# Refining a minibinder against a Campylobacter DUF1643 protein

The target is a DUF1643 domain-containing protein from an unclassified Campylobacter, possibly represented here by a single domain.

Target sequence: MDNQIKQDAIFSKDRKYRYVLTRIWDESKPMVAFVGLNPSIADENTTDKTISRCTNLAKFWGYGGFYMLNLFAMVSMCPTIICTADDPIGNENDQFIIEYSDKVDKVICMWGDKGRFNERGAQVYKMLKNKYCLKLNKSGEPSHTRGLGGNPEPIKF

Starting 65-residue minibinder: ELEKPIPPANYDSMSLDDRIRWTREMIAKTERLLAEQGEDNPYLRQILDFLKSTLDDLEERKAAQ

Predicted complex (target, then binder):
Amino acid sequence: MDNQIKQDAIFSKDRKYRYVLTRIWDESKPMVAFVGLNPSIADENTTDKTISRCTNLAKFWGYGGFYMLNLFAMVSMCPTIICTADDPIGNENDQFIIEYSDKVDKVICMWGDKGRFNERGAQVYKMLKNKYCLKLNKSGEPSHTRGLGGNPEPIKF
Amino acid sequence: ELEKPIPPANYDSMSLDDRIRWTREMIAKTERLLAEQGEDNPYLRQILDFLKSTLDDLEERKAAQ
């Protein structure tokens, strides 16, 4: 059972966008950031399979918490919302990506092949300084944690 | 002009099989639009790639049941 010190999120006013999700369990240890495709759940307290996986990896690597960032901040369980919405990114998303990626030891990119849509993965790649992935797909995009077993170590991206 | 594959309002409550069927329908629709235009529309091509990737993910989940 996780003993979380902080569970928080930054949303747009209408809650259509989630820019940052925060999980902290040990304030004496450094933070890591993850960059996924898009948030599937609008609730700052809900843990899905991806959040649970990121928690376990961050703990295994010796971090005390993480930030979850996304290429597209629009909340949806259906990923096709990204290619159908007028603004799947969100007006403040780039600002939060830059700000929160500067606060952490490493940035772990895991947005998958869908990050190729509108070249968004490439755009965010240029924003990030100290960036890693868990596995590089044949496409050149960083693999999602889905389907990765064990406790992979971050590799330079 | 373009009829986008906007997810149904009840997508989150749809069964895996219903999500697969919907995704296949949107792929077929997008392929028809590309054929009707008679040219490579980069936006429609991106939508089609996104839908096909989504279908692959859904089919993988179904095969794991």

The site on the target combined a largely nonpolar stretch, Met77 to Thr84, with a patch around Lys114, Phe117, Asn118 and Arg146. The binder met it with an N-terminal loop and two helices. All structures here were modeled, so every effect on binding is a prediction and not a measurement.

Each mutant was built on the running best and compared with it. Mutations and residues belong to the binder unless labeled as the target's.

## The N-terminal loop and the flanking helices

D12G + R61E was expected to enhance affinity. In the loop, Asp12 had rested against target Met77, which glycine hardly reached, and Ile6 now packed against target Thr84. On helix 2, Arg61 had placed a positive charge near target Arg146, whereas Glu61 made no lasting contact. Relief of that repulsion was a plausible cause, but the mutations were not tested separately. Both were carried forward.

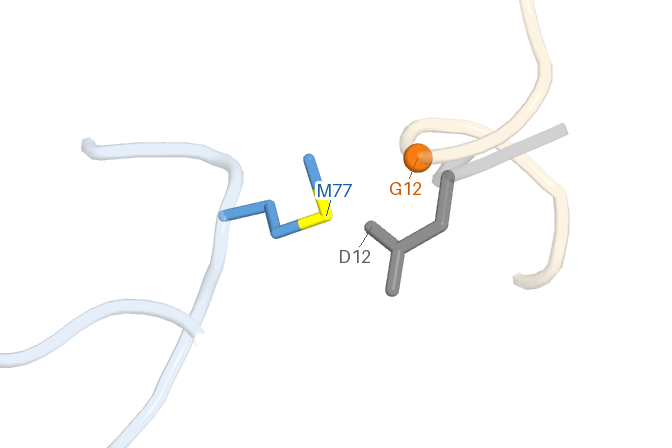
D12G near target Met77, with the old side chain in gray, the new one in orange and target residues in blue. These views use one predicted model apiece and draw its polar contacts as dashes; a bond that most other predictions lack is treated as absent in the text.

P7I was predicted to reduce affinity. Like proline, isoleucine lay against target Cys78 and Ile81, and it also touched target Thr80. However, the Pro5 backbone lost its hydrogen bond to that threonine, and Ile6 and Trp22 each lost packing. Proline's ring restricts the backbone and may have held the loop in its binding shape.

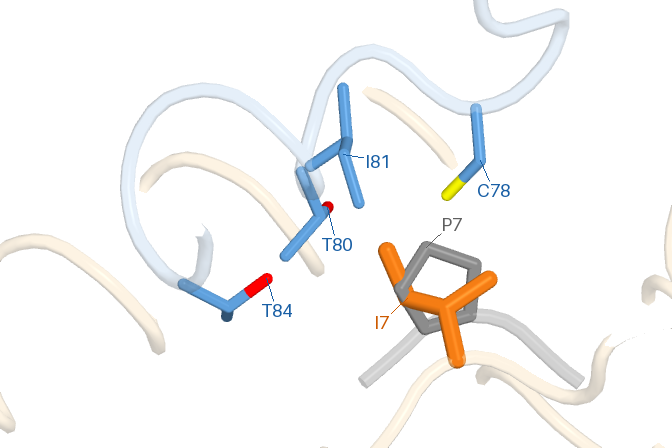
P7I with target Cys78, Thr80, Ile81 and Thr84.

L51A, on helix 2, also lowered the expected affinity. Both leucine and alanine only grazed target Thr80. Lys4 gained a salt bridge to target Asp86 and Met26 reached target Thr80, but the Pro5 hydrogen bond and some Ile6 and Trp22 packing disappeared. Leucine may have supported the interface from behind.

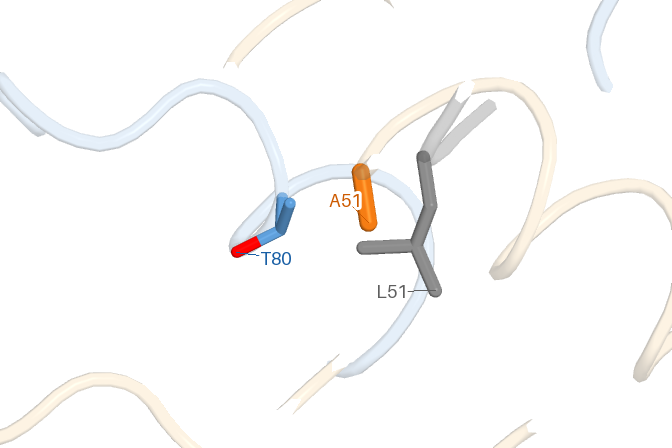
L51A beside target Thr80.

With L33Q, affinity was expected to improve. Neither side chain at this helix 1 position kept contact with the target, and Ser53 actually lost a hydrogen bond to target Lys114. The contacts did not explain the gain, but the mutation joined the running best.

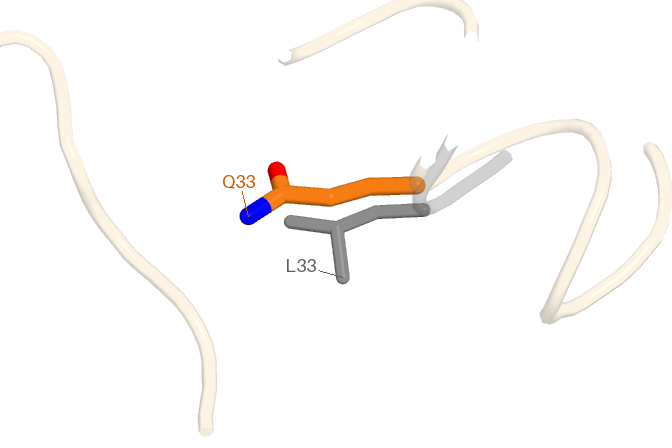
L33Q, with no target residue near enough to draw.

## Around target Lys114, Arg146 and Thr80

R19I + D57T was expected to reduce affinity sharply. Asp57, on helix 2, had formed salt bridges with target Lys114 and Arg146, which the uncharged threonine scarcely touched. On helix 1, Arg19 had brushed target Met77, while Ile19 packed against target Cys78. Tyr11 and Thr23 gained hydrogen bonds, but Pro5, Ile6 and Pro7 lost contacts. The missing salt bridges were the likeliest cause, although D57T was not tested alone.

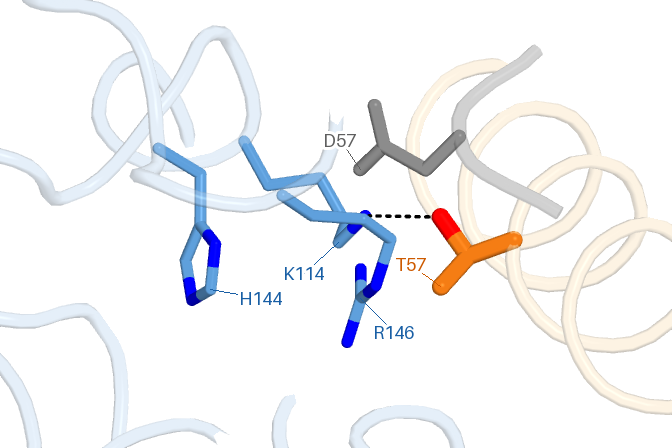
D57T with target Lys114, His144 and Arg146.

For P5D + R19K, the prediction was weaker binding. Pro5 had packed against target Thr80 and Thr84, with its backbone hydrogen-bonded to the former. Aspartate kept only a faint contact with target Thr84, and Lys19 gave up arginine's marginal contact with target Met77. Ile6 and Thr54 also lost packing, though Leu51 gained some. A flexible, charged residue probably suited this spot less well than proline, but either mutation could have contributed.

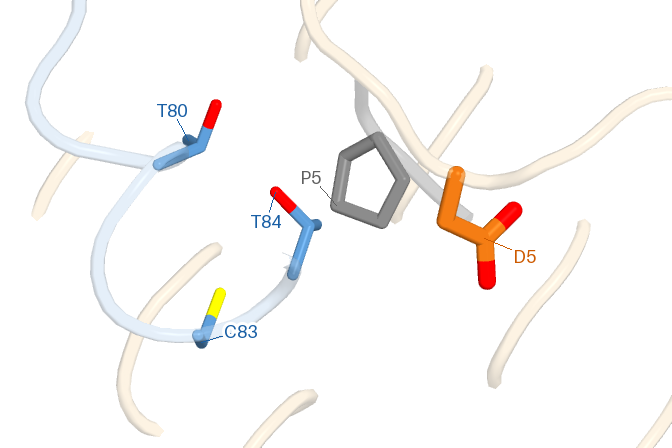
P5D with target Thr80, Cys83 and Thr84.

T54Q was expected to enhance affinity greatly. Threonine at this helix 2 position had packed against target Pro79. Glutamine preserved that contact and added a hydrogen bond to target Lys114. Its longer side chain apparently served both surfaces, offering methylene groups to the proline and an amide to the lysine. This mutant became the running best.

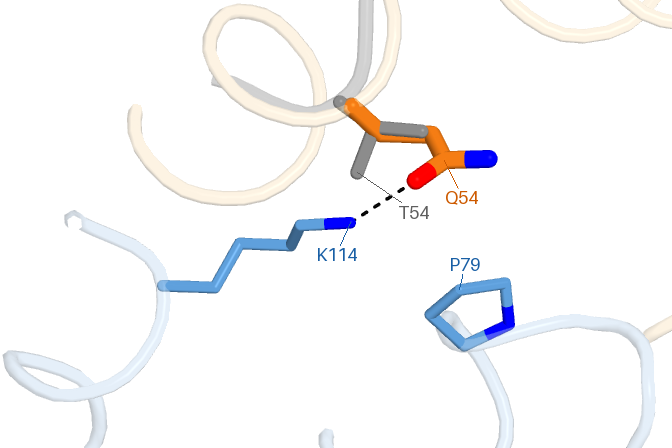
T54Q with target Pro79 and Lys114.

## The face of helix 2 and the loop at target Cys78

Q46N + F50W brought a steep fall in expected affinity. Gln46 had lain against target Phe117 and hydrogen-bonded to target Asn118, including its backbone. Phe50 had nestled among target Pro79, Thr80, Ile82, Cys83, Lys114 and Phe117. The mutant could not be placed reliably on the target, so its contacts were unknown. A shorter amide, a bulkier ring or both may have spoiled the fit.

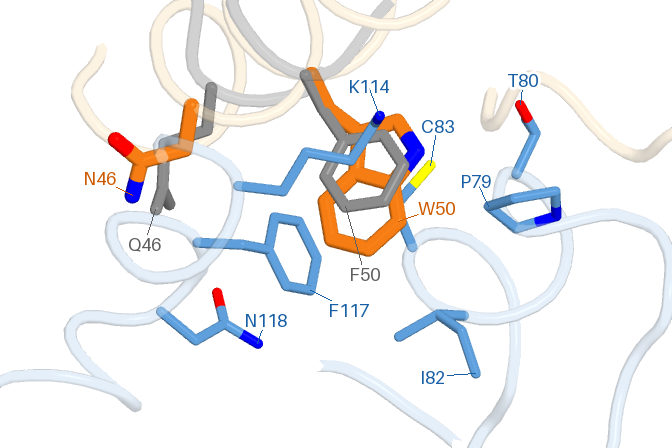
Q46N + F50W with target Pro79, Thr80, Ile82, Cys83, Lys114, Phe117 and Asn118.

P7I, now made in the Gln54 background, was expected to reduce affinity. Isoleucine matched proline's packing against target Cys78, Thr80 and Ile81, and Gln54 gained packing on target Lys114. Yet the backbone hydrogen bond from Pro5 to target Thr80 vanished again, suggesting that loop geometry mattered beyond nonpolar contact.

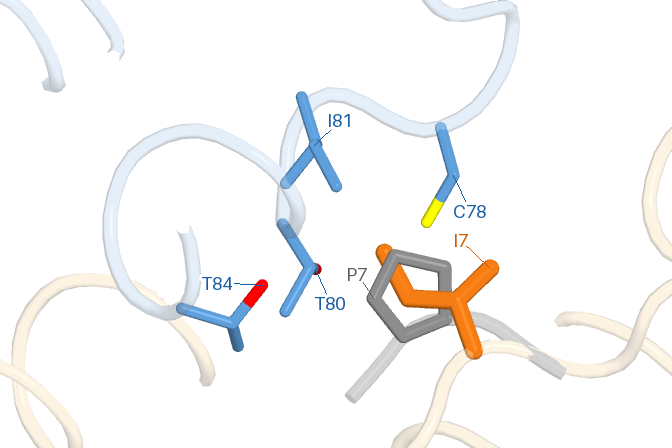
P7I beside target Cys78, Thr80, Ile81 and Thr84.

P7I + R24K likewise weakened predicted binding. Position 24, on helix 1, stayed clear of the target as either arginine or lysine. The contacts changed just as they had with P7I alone, so that mutation was probably enough to account for the decline.

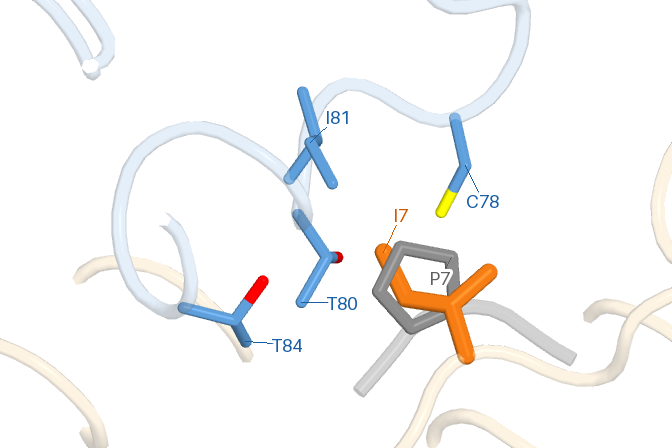
The P7I mutation with target Cys78, Thr80, Ile81 and Thr84.

S53A was expected to leave affinity essentially unchanged. Ser53, on helix 2, only skimmed target Asp113 and Lys114. Alanine packed against the aspartate, and Asp57 added packing against target Arg146. The serine hydroxyl seemed dispensable, but with no clear gain, the running best stayed as it was.

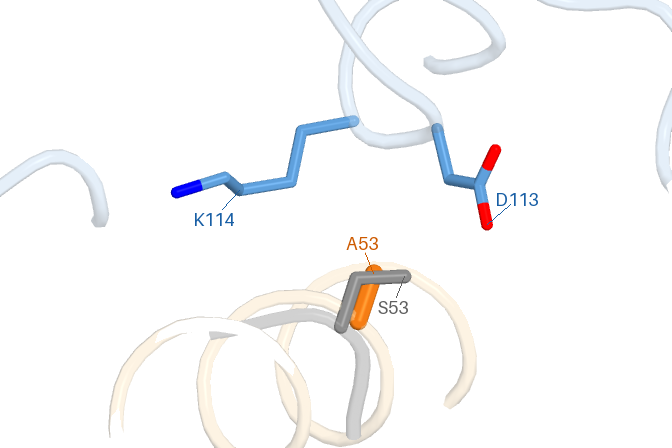
S53A with target Asp113 and Lys114.

Q46L + Q54N cut the expected affinity severely. Leu46 still lay against target Phe117 but could not hydrogen-bond to target Asn118. The shorter Asn54 touched target Lys114 but lost both the hydrogen bond to it and the packing on target Pro79. Pro5 and Pro7 also lost some packing, and a new salt bridge between Glu61 and target Arg146 did not compensate. Both glutamines probably mattered, though their shares could not be separated.

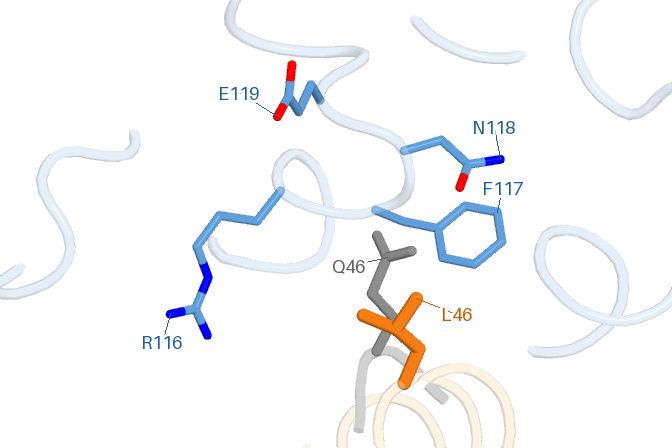
Q46L with target Arg116, Phe117, Asn118 and Glu119.

P7I + G12A was expected to reduce affinity. Alanine packed against target Met77, which glycine had hardly touched, Lys4 gained a hydrogen bond to the target Thr84 backbone, and Gln54 packed against target Lys114. However, Ile7 lacked proline's contact with target Thr80, and the Pro5 hydrogen bond was absent once more. Whatever alanine contributed, it did not rescue P7I.

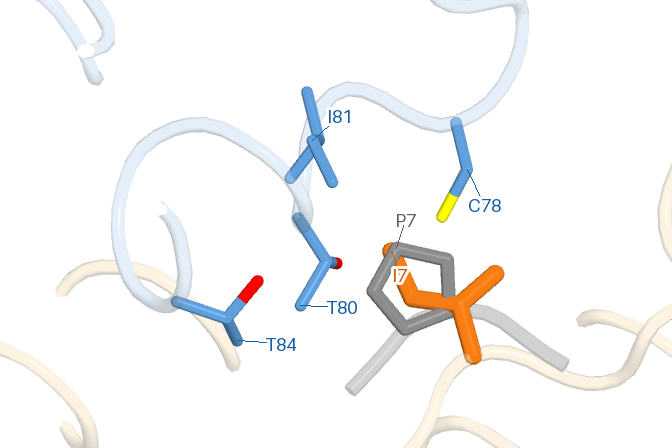
P7I shown against target Cys78, Thr80, Ile81 and Thr84.

## Around target Asp113 to Asn118

For F50H, the expected loss of affinity was large. Phenylalanine had bridged the target's Pro79 to Cys83 stretch and its Lys114 and Phe117, whereas the histidine mutant had no dependable binding position. A smaller, polar ring probably matched this largely nonpolar pocket poorly.

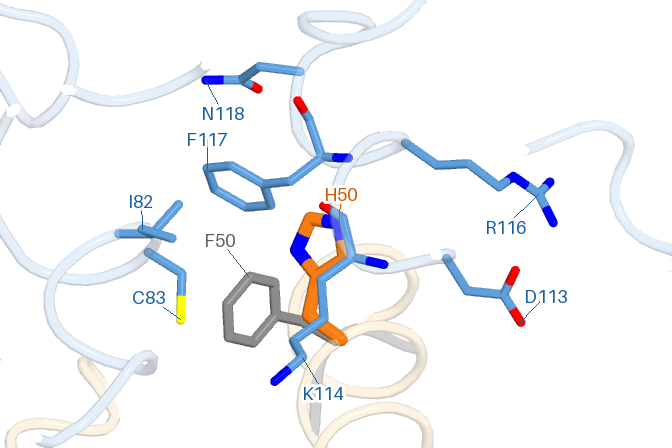
F50H, overlaid on the earlier design's pose, with target Ile82, Cys83, Asp113, Lys114, Arg116, Phe117 and Asn118.

M26Q + S53A was expected to enhance affinity. Position 26, on helix 1, made no lasting target contact before or after, and Ala53 merely brushed target Asp113 and Lys114, as serine had. Since S53A alone had been neutral, the gain probably came from M26Q or from the combination, for reasons the contacts did not reveal. Both mutations were carried forward.

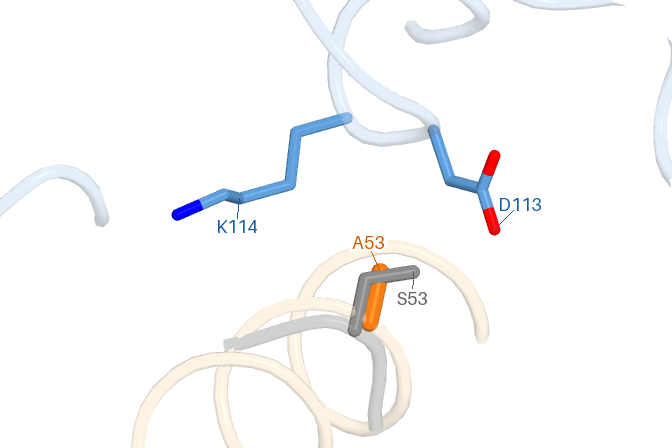
S53A next to target Asp113 and Lys114.

Q46D was predicted to weaken binding greatly. Glutamine had packed against target Phe117 and hydrogen-bonded to target Asn118, but no trustworthy complex emerged with aspartate. Aspartate is shorter, charged and lacks the amide's hydrogen-bond donor. Together with the asparagine and leucine mutants, this suggested a need for both reach and an amide.

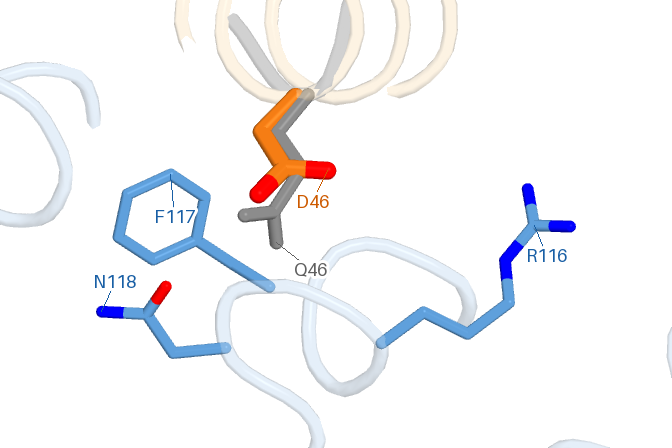
Q46D, overlaid on the earlier design's pose, with target Arg116, Phe117 and Asn118.

G12N + F50W was expected to reduce affinity substantially. Asn12 packed more closely against target Met77 than glycine had. Trp50 kept all of phenylalanine's partners and also reached target Leu37 and Phe72, while Ala53 packed against target Lys114. However, Pro5 lost its hydrogen bond, Tyr11 left target Met77, and Trp22 left target Cys78. The larger ring may have displaced the rest of the binder, although tryptophan was never tested alone.

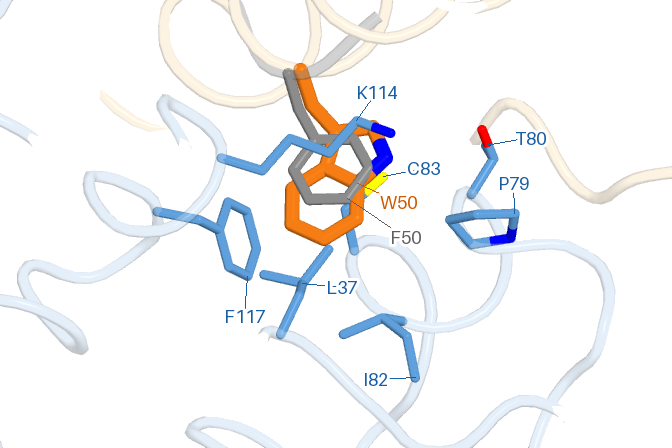
F50W with target Leu37, Pro79, Thr80, Ile82, Cys83, Lys114 and Phe117.

## The complete interface

The best design overall carried D12G + M26Q + L33Q + S53A + T54Q + R61E. It was expected to bind far more strongly than the starting design, and its interface was modeled with confidence.

Final sequence: ELEKPIPPANYGSMSLDDRIRWTREQIAKTERQLAEQGEDNPYLRQILDFLKAQLDDLEEEKAAQ

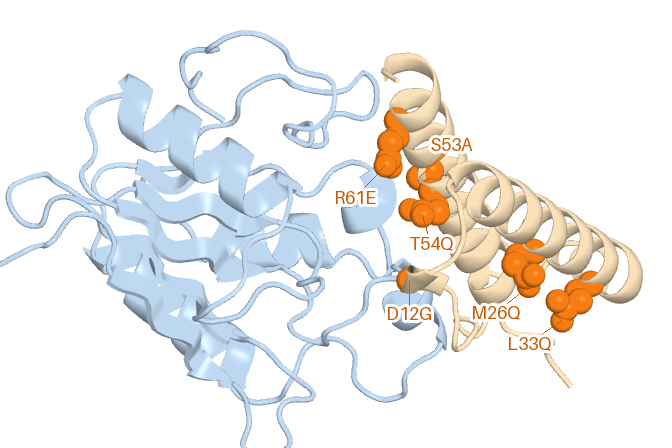
The final complex, with the target in pale blue, the binder in pale orange and side chains that differ from the start as orange spheres.

The predictions favored an interface centered on helix 2. Position 50 needed a nonpolar ring of phenylalanine's size, beside Ile47 on target Cys83. Long amide side chains suited both flanks, with Gln46 reaching target Phe117 and Asn118, and Gln54 spanning target Pro79 and Lys114. An acidic residue at position 57 complemented target Lys114 and Arg146.

Along target Met77 to Thr84, the models favored a loop that retained Pro5, Pro7 and the backbone hydrogen bond to target Thr80, with Tyr11 and Trp22 packing alongside. Position 53 tolerated serine or alanine, and glutamines at positions 26 and 33 accompanied predicted gains without touching the target.

The predictions argued against replacing those prolines, trimming Leu51, shortening the interface glutamines, removing the charge at position 57, or putting a polar or larger ring at position 50. A positive charge near target Arg146 was probably best avoided too.